How can a binder grip a greasy patch surrounded by charges? This mostly helical site, on a Clostridium helix-turn-helix conjugative transposon-like domain-containing protein, mixes leucines and isoleucines with lysines and glutamates, which are costly to bury without polar partners.

Target sequence: MISLYEFIKRAKFGDKESLEYLILKFKPIIGSISRRLNMEYAKTDMIIFFIELVKNMNIDNIKNLSDGALVKYIRKIST

Starting nanobody: QVQLQESGGGLVQPGGSLRLSCAASGSTSSIYLMGWYRQAPGKQREQVATITSVGTTDYADSVKGRFTISRDNAKNTVYLQMNSLKPEDTAVYYCNAVSLLGSGSAARSWGQGTQVTVSS

This is the structural model for those sequences.
Amino acid sequence: MISLYEFIKRAKFGDKESLEYLILKFKPIIGSISRRLNMEYAKTDMIIFFIELVKNMNIDNIKNLSDGALVKYIRKIST
Amino acid sequence: QVQLQESGGGLVQPGGSLRLSCAASGSTSSIYLMGWYRQAPGKQREQVATITSVGTTDYADSVKGRFTISRDNAKNTVYLQMNSLKPEDTAVYYCNAVSLLGSGSAARSWGQGTQVTVSS
């Protein structure tokens, strides 16, 4: 079983399939923010925001977090 | 670093069909997502359809069931098949791409646009 940390690490280093997994996993957060903005193209801008968030994470700081803790962390920094 | 060229626009009757093409060149391996936006006179640009490098699609509610986005990876080209066209689909259609930069950023690239006019 591949951990959420491992998906983030792979996505940060350019793996597009791992990036896609993360975007789909966090789609409810992305969709919720877009709906509050009430703009159709806001969905794509929030996807760009999420890509940049993943690319800028310090993987050493998160490598010991459980999947659950990491989900909570991502929710917190996404809002 | 990524260049986009649209083609396939034109004048069509209501109920008709058009197929738009967008050819990408340059740093195409960095592209994660390509798609189509449109802008009618006096309105804000809106997303129409997107497709990711792994094939996941997303559509605006107003075009679901009528438009289909697809990708030819060998040609670095994305297509928008537009069926059952309505006058409200009249707009300039812009191709866009989202690329993954080495700096930890994403970059959005735009084509120059192609006019689609749906009129009797």

All structures and outcomes here are computational estimates, and none has been measured. Residues are numbered sequentially along each chain, not by an antibody scheme.

Initially, the binder's Tyr32 (CDR1) and Thr56 (CDR2) hydrogen-bond to target Glu20, while CDR3 covers target Leu19, Ile48 and Ile51. Each trial makes replacements in the template, the best binder so far, and they carry forward only where stated.

## Trial 1

What does Y32P/T52D/S53E do?

Prediction: The calculation strongly disfavors it. No reliable complex emerges. Proline removes the ring lying against target Leu19 and Ile23, and the new acids may repel target Glu20, but these effects cannot be separated.

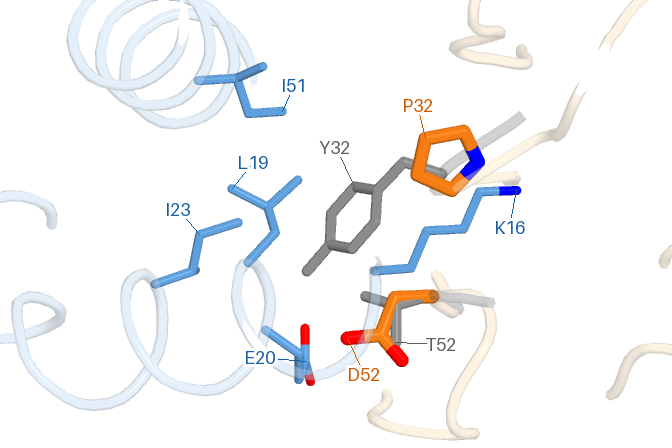
Y32P/T52D on the template's pose, with old side chains gray, new ones orange, and target Lys16, Leu19, Glu20 and Ile23 blue. Dashes in these pictures mark polar contacts in a single prediction; the description keeps to bonds found in a majority of the models.

## Trial 2

Does trimming CDR3 with L101G matter?

Prediction: The score is essentially unchanged. Leucine only grazes target Lys55, so probably little is lost, and glycine makes a backbone hydrogen bond to that lysine.

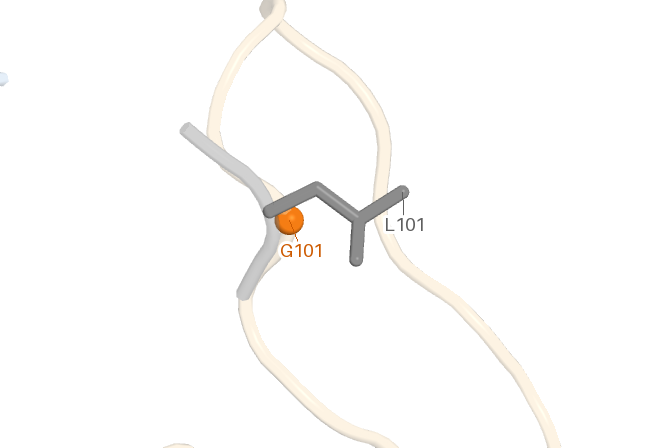
L101G in close-up.

## Trial 3

How does S29T/Y32T/T56H fare?

Prediction: It is far inferior by the score. The binder cannot be placed confidently. The original residues hydrogen-bond to target Lys16 or Glu20, and staying polar apparently cannot compensate for changed reach and shape.

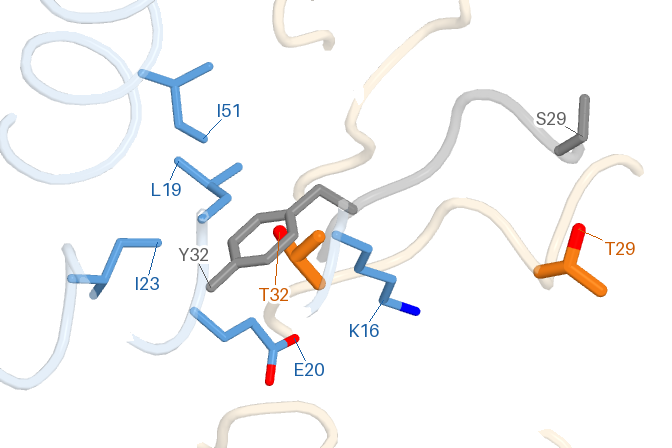
S29T/Y32T beside target Lys16, Leu19, Glu20 and Ile23.

## Trial 4

What about another ring, with Y32H alone?

Prediction: This is heavily disfavored by the calculation. No convincing arrangement is found. The smaller, more polar histidine probably cannot both cover target Leu19 and Ile23 and reach Glu20.

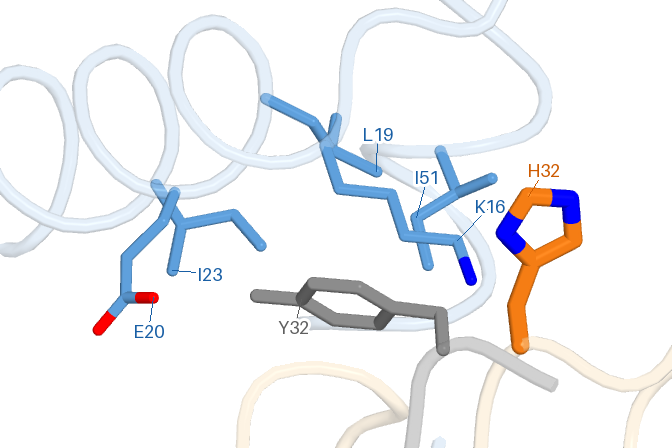
Y32H near target Leu19, Glu20 and Ile23.

## Trial 5

What follows from A106P in CDR3?

Prediction: It is superior by the score and becomes the template. Proline keeps alanine's packing on target Ile48 and Ile51, and trades a backbone hydrogen bond to Glu52 for packing. Its ring may stiffen the loop in a suitable shape. Binder Tyr32 also gains contact with target Lys16.

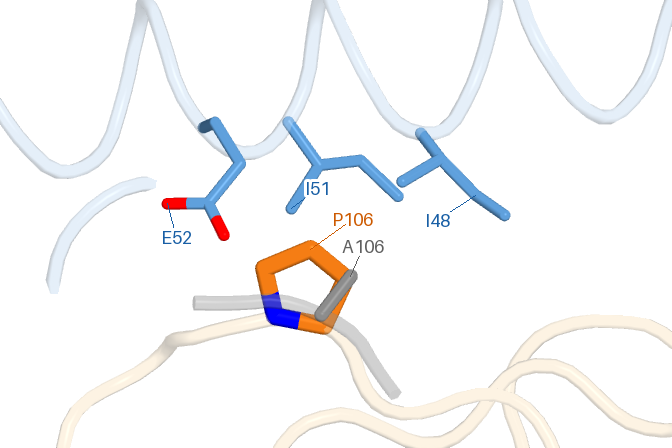
A106P with target Ile48, Ile51 and Glu52.

## Trial 6

How does T56V, exchanging a hydroxyl for a methyl, compare?

Prediction: By the score, it is much inferior. The model settles on no dependable pose. Valine has nearly threonine's shape, which points to the missing hydrogen bond to target Glu20.

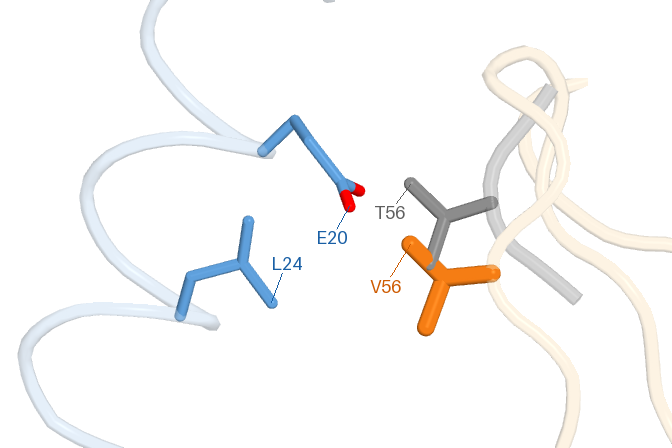
T56V beside target Glu20 and Leu24.

## Trial 7

What happens with V54L/T56N/G102A/R108L?

Prediction: The calculation favors it, and all four replacements enter the template. Binder Asn56 preserves the hydrogen bond to target Glu20, and Leu54 still rests on target Glu17 and Glu20. Binder Leu108 gives up arginine's salt bridge to target Asp45 and lies against target Thr44 and Ile48, while Ala102 merely brushes the surface. No single replacement can be credited.

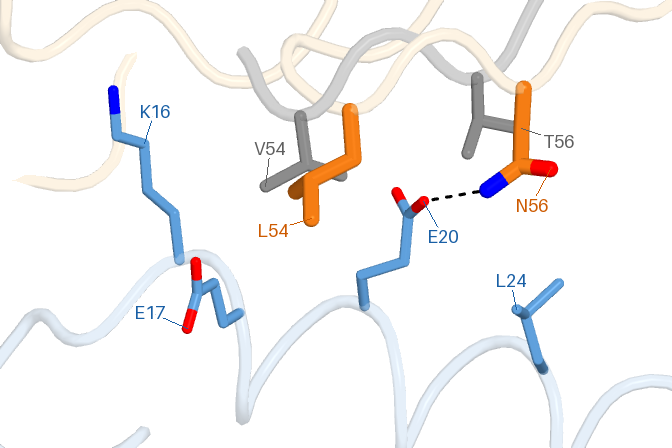
V54L/T56N with target Lys16, Glu17, Glu20 and Leu24.

## Trial 8

Where does S30E/I31L/N96R/S103N land?

Prediction: It is far inferior by the score. Binder Arg96 swaps a hydrogen bond to target Thr44 for a salt bridge to Asp45, while the other replacements keep their contacts. Binder Tyr32 and Leu33 leave target Ile47, suggesting that the new charge pair comes at the expense of packing.

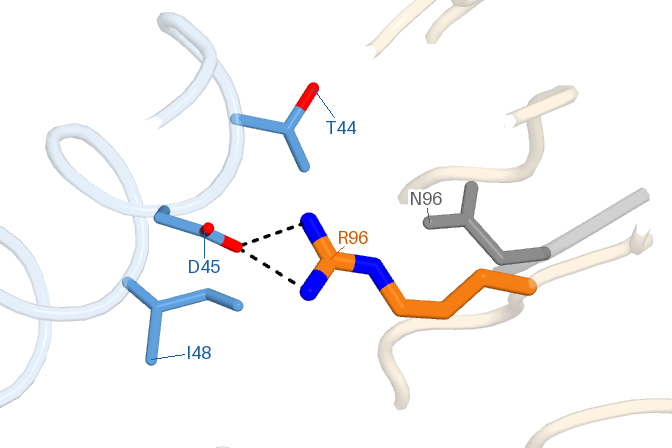
N96R near target Thr44, Asp45 and Ile48.

## Trial 9

What do the larger side chains of S53K/G104I/L108Y bring?

Prediction: The calculation sharply disfavors them. No trustworthy complex is available to explain why. Binder Gly104 sits close to target Lys12, Ile51 and Lys55, where isoleucine may lack room.

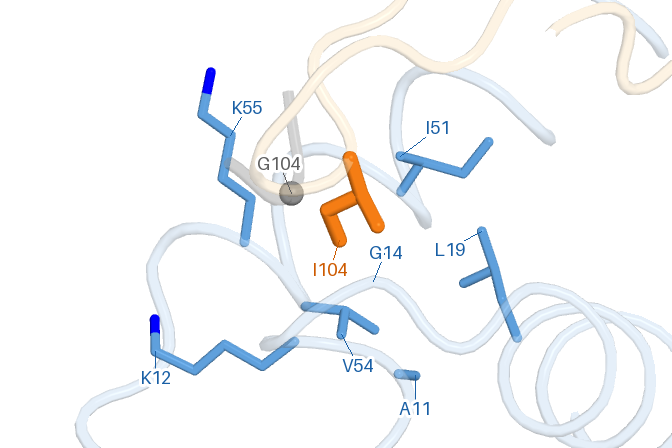
G104I among target Lys12, Leu19, Ile51 and Lys55.

## Trial 10

How does the site respond to L54K/N56R/D58Q/L100W?

Prediction: This variant is greatly inferior by the score. Its placement is uncertain. Tryptophan may overfill leucine's space between target Leu19 and Ile51, and arginine may be too long to reproduce asparagine's bond to target Glu20.

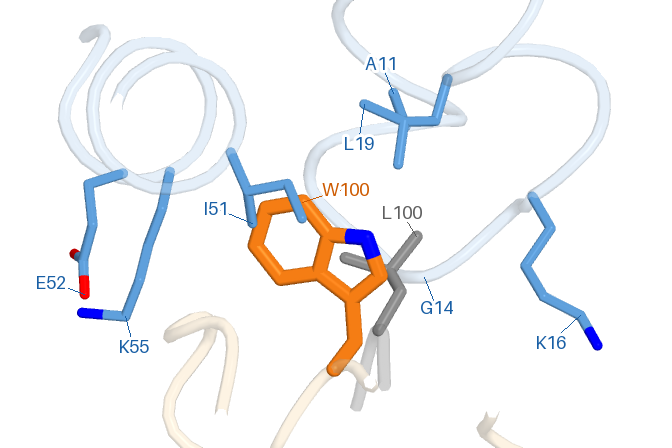
L100W on the template's pose, with target Lys16, Leu19 and Ile51.

## Trial 11

What comes of reshaping CDR3 with G104A/S105G/P106L?

Prediction: It is strongly disfavored by the calculation. No clear binding mode remains. Removing the proline that meets target Ile48, Ile51 and Glu52 while shifting a glycine plausibly changes the loop's turn.

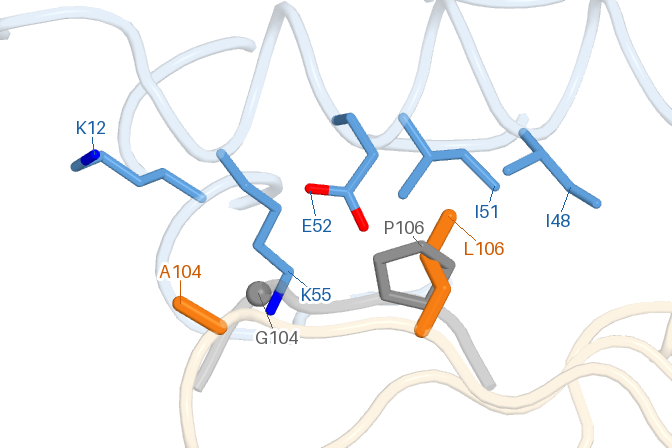
G104A/P106L beside target Ile48, Ile51, Glu52 and Lys55.

## Trial 12

And Y32W/V98W/L101N/S105Y?

Prediction: The score marks it as far inferior. The complex cannot be modelled with confidence. Binder Tyr32 and Val98 already touch the adjacent target residues Ile47 and Ile48, so two tryptophans may crowd that surface.

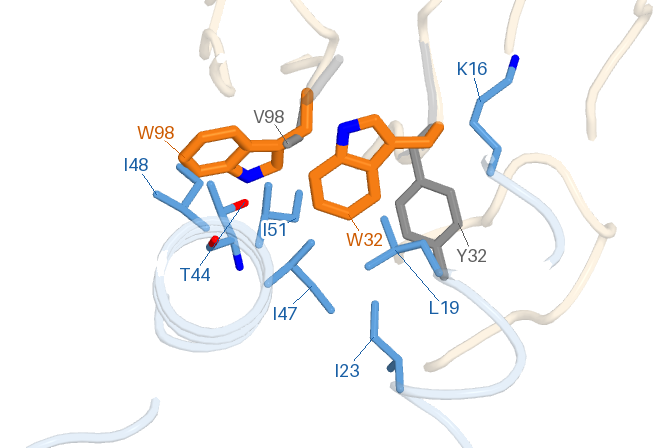
Y32W/V98W on the template's pose, near target Leu19, Ile23, Ile47 and Ile48.

## Trial 13

What is the effect of S53Y/S105G/A107V?

Prediction: Favored by the calculation, it becomes the template. Where serine hardly reached target Lys16, binder Tyr53 lies against target Lys16 and Glu17. Neither Gly105 nor Val107 holds a steady contact. Target Lys55 loses its packing with binder Ser105 but gains hydrogen bonds to the backbone of binder Leu101 and Gly104. The ring, the adjusted loop or both may be responsible.

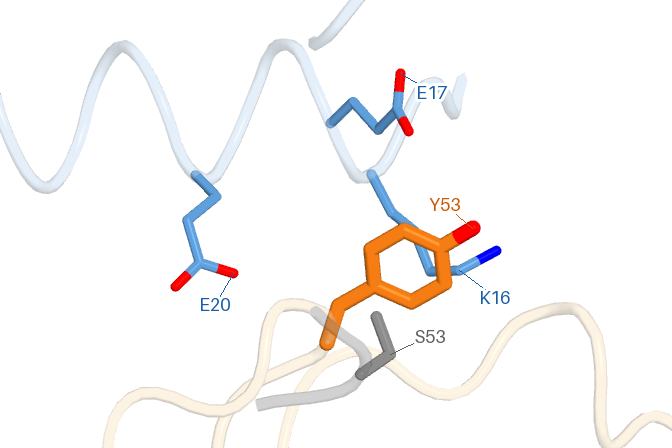
S53Y with target Lys16, Glu17 and Glu20.

## Trial 14

How does L33I/N56M/L101Q/L108A compare?

Prediction: It is inferior by the score. Binder Ile33 loses target Ile47 and Ala108 loses target Ile48, while Gln101 keeps the backbone bond. Binder Met56 gives up the hydrogen bond to target Glu20 but reaches target Ile23 and Leu24, perhaps softening the loss.

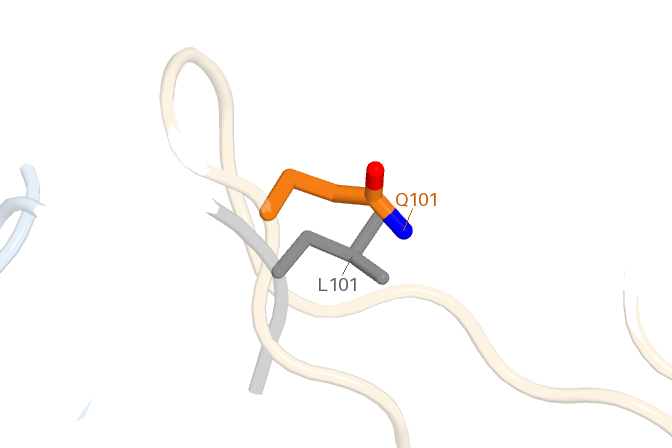
L101Q in close-up.

## Trial 15

What does S29M/L54F/G105K change?

Prediction: The calculation disfavors it by a wide margin. Binder Phe54 spreads over target Lys16, Glu17 and Glu20 without leucine's backbone bond, and binder Tyr53 loses its packing, so the rings may compete. Binder Met29 retains its backbone bond, and Lys105 gains contact with target Lys55.

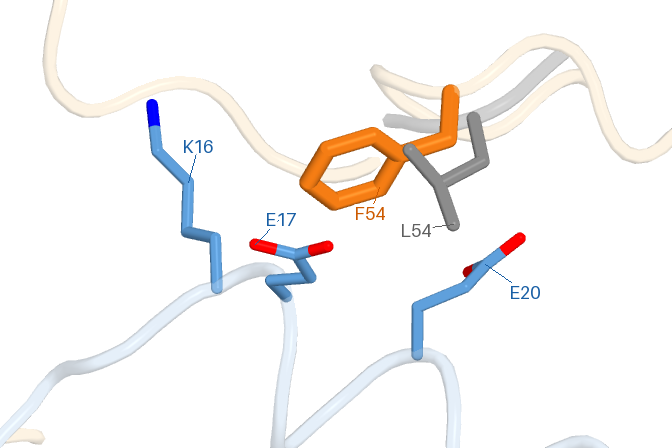
L54F beside target Lys16, Glu17 and Glu20.

## Trial 16

What if P106A restores the original alanine?

Prediction: The reversal is inferior by the score. The backbone hydrogen bond to target Glu52 returns, but those from binder Leu101 and Gly104 to target Lys55 disappear. This supports the idea that proline organizes the loop.

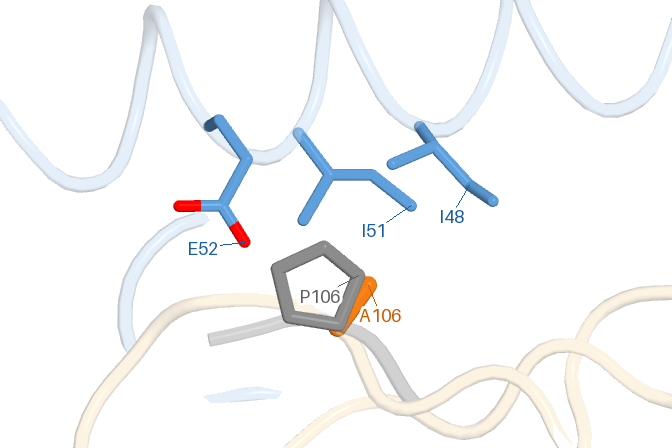
P106A with target Ile48, Ile51 and Glu52.

## Trial 17

How does Y32G/V98L/L101A perform?

Prediction: It is heavily disfavored by the calculation. No credible pose results. Glycine removes a side chain spanning target Lys16, Leu19, Glu20, Ile23 and Ile47, a likely cause, though not an isolated one.

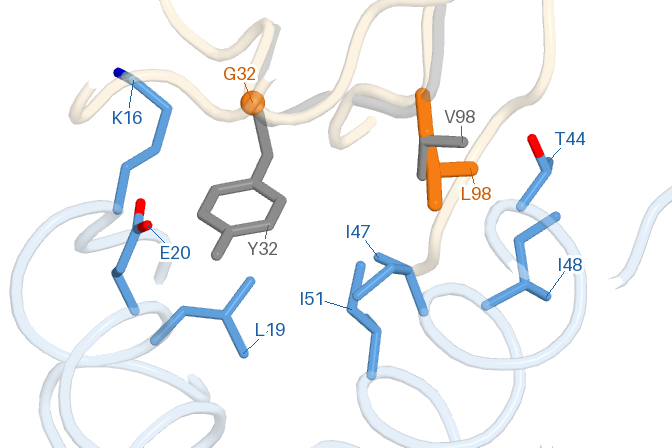
Y32G/V98L on the template's pose, near target Leu19, Glu20, Ile47 and Ile48.

## Trial 18

What results from S30R/Y32F/G104K?

Prediction: By the score, it is far inferior. Binder Phe32 retains most of tyrosine's packing but cannot hydrogen-bond to target Glu20. Neither new positive side chain finds a steady partner, and binder positions 101 and 104 lose their bonds to target Lys55, although Ala102 gains one. Both the hydroxyl and the glycine may matter.

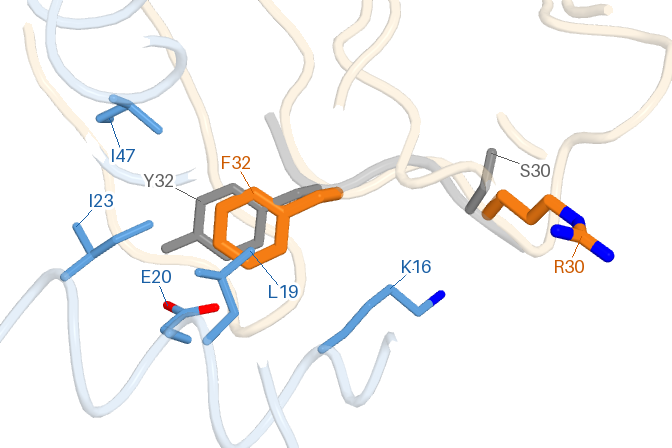
S30R/Y32F with target Lys16, Leu19, Glu20, Ile23 and Ile47.

## Trial 19

What about I31L/T50H/L54P/L100K?

Prediction: The calculation strongly disfavors it. The binder's position is unresolved. Lysine may bury a charge where leucine met target Leu19 and Ile51, and proline lacks the backbone NH to bond with target Glu20.

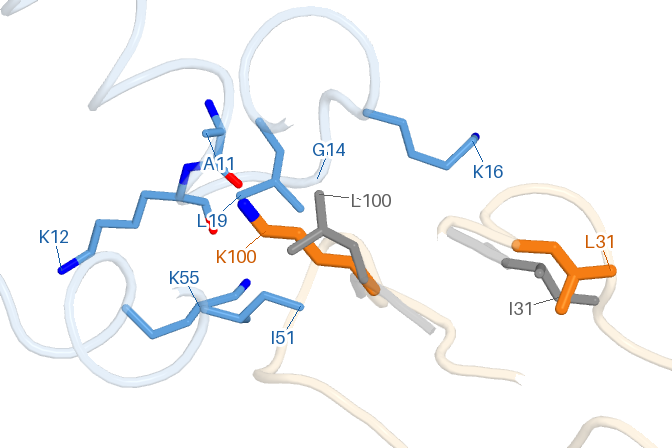
I31L/L100K on the template's pose, near target Lys16, Leu19 and Ile51.

## What the predictions favor

The best design comes from trial 13. It carries S53Y/V54L/T56N/G102A/S105G/P106 with A107V/R108L, where Pro106 arises from A106P, and it is far superior to the start by the score, with a confidently predicted interface.

Final sequence: QVQLQESGGGLVQPGGSLRLSCAASGSTSSIYLMGWYRQAPGKQREQVATITYLGNTDYADSVKGRFTISRDNAKNTVYLQMNSLKPEDTAVYYCNAVSLLASGGPVLSWGQGTQVTVSS

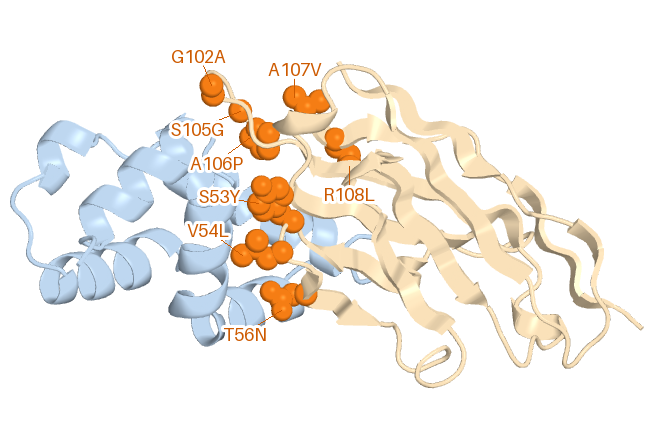
The final complex, with the target pale blue, the binder pale orange and side chains differing from the start as orange spheres.

The predictions favor a binder that covers the hydrophobic patch while satisfying target Glu20. Binder Tyr32 does both, and every variant replacing it is strongly disfavored. A compact hydrogen-bond donor, threonine or asparagine, suits binder position 56, joined at that glutamate by Thr52 and the Leu54 backbone.

In CDR3, the calculations favor Pro106, tested alone in both directions. The binder's aliphatic Val98, Leu100 and Leu108 cover target Leu19, Ile48 and Ile51, Gly104 offers its backbone to target Lys55, and CDR2's Tyr53 lies on the charged rim, though evidence for these comes only from combined replacements.

The patterns to avoid, by these predictions, are removing target Glu20's partners, adding bulk or charge at binder positions 98, 100 and 104, and placing a second ring at position 54 beside Tyr53.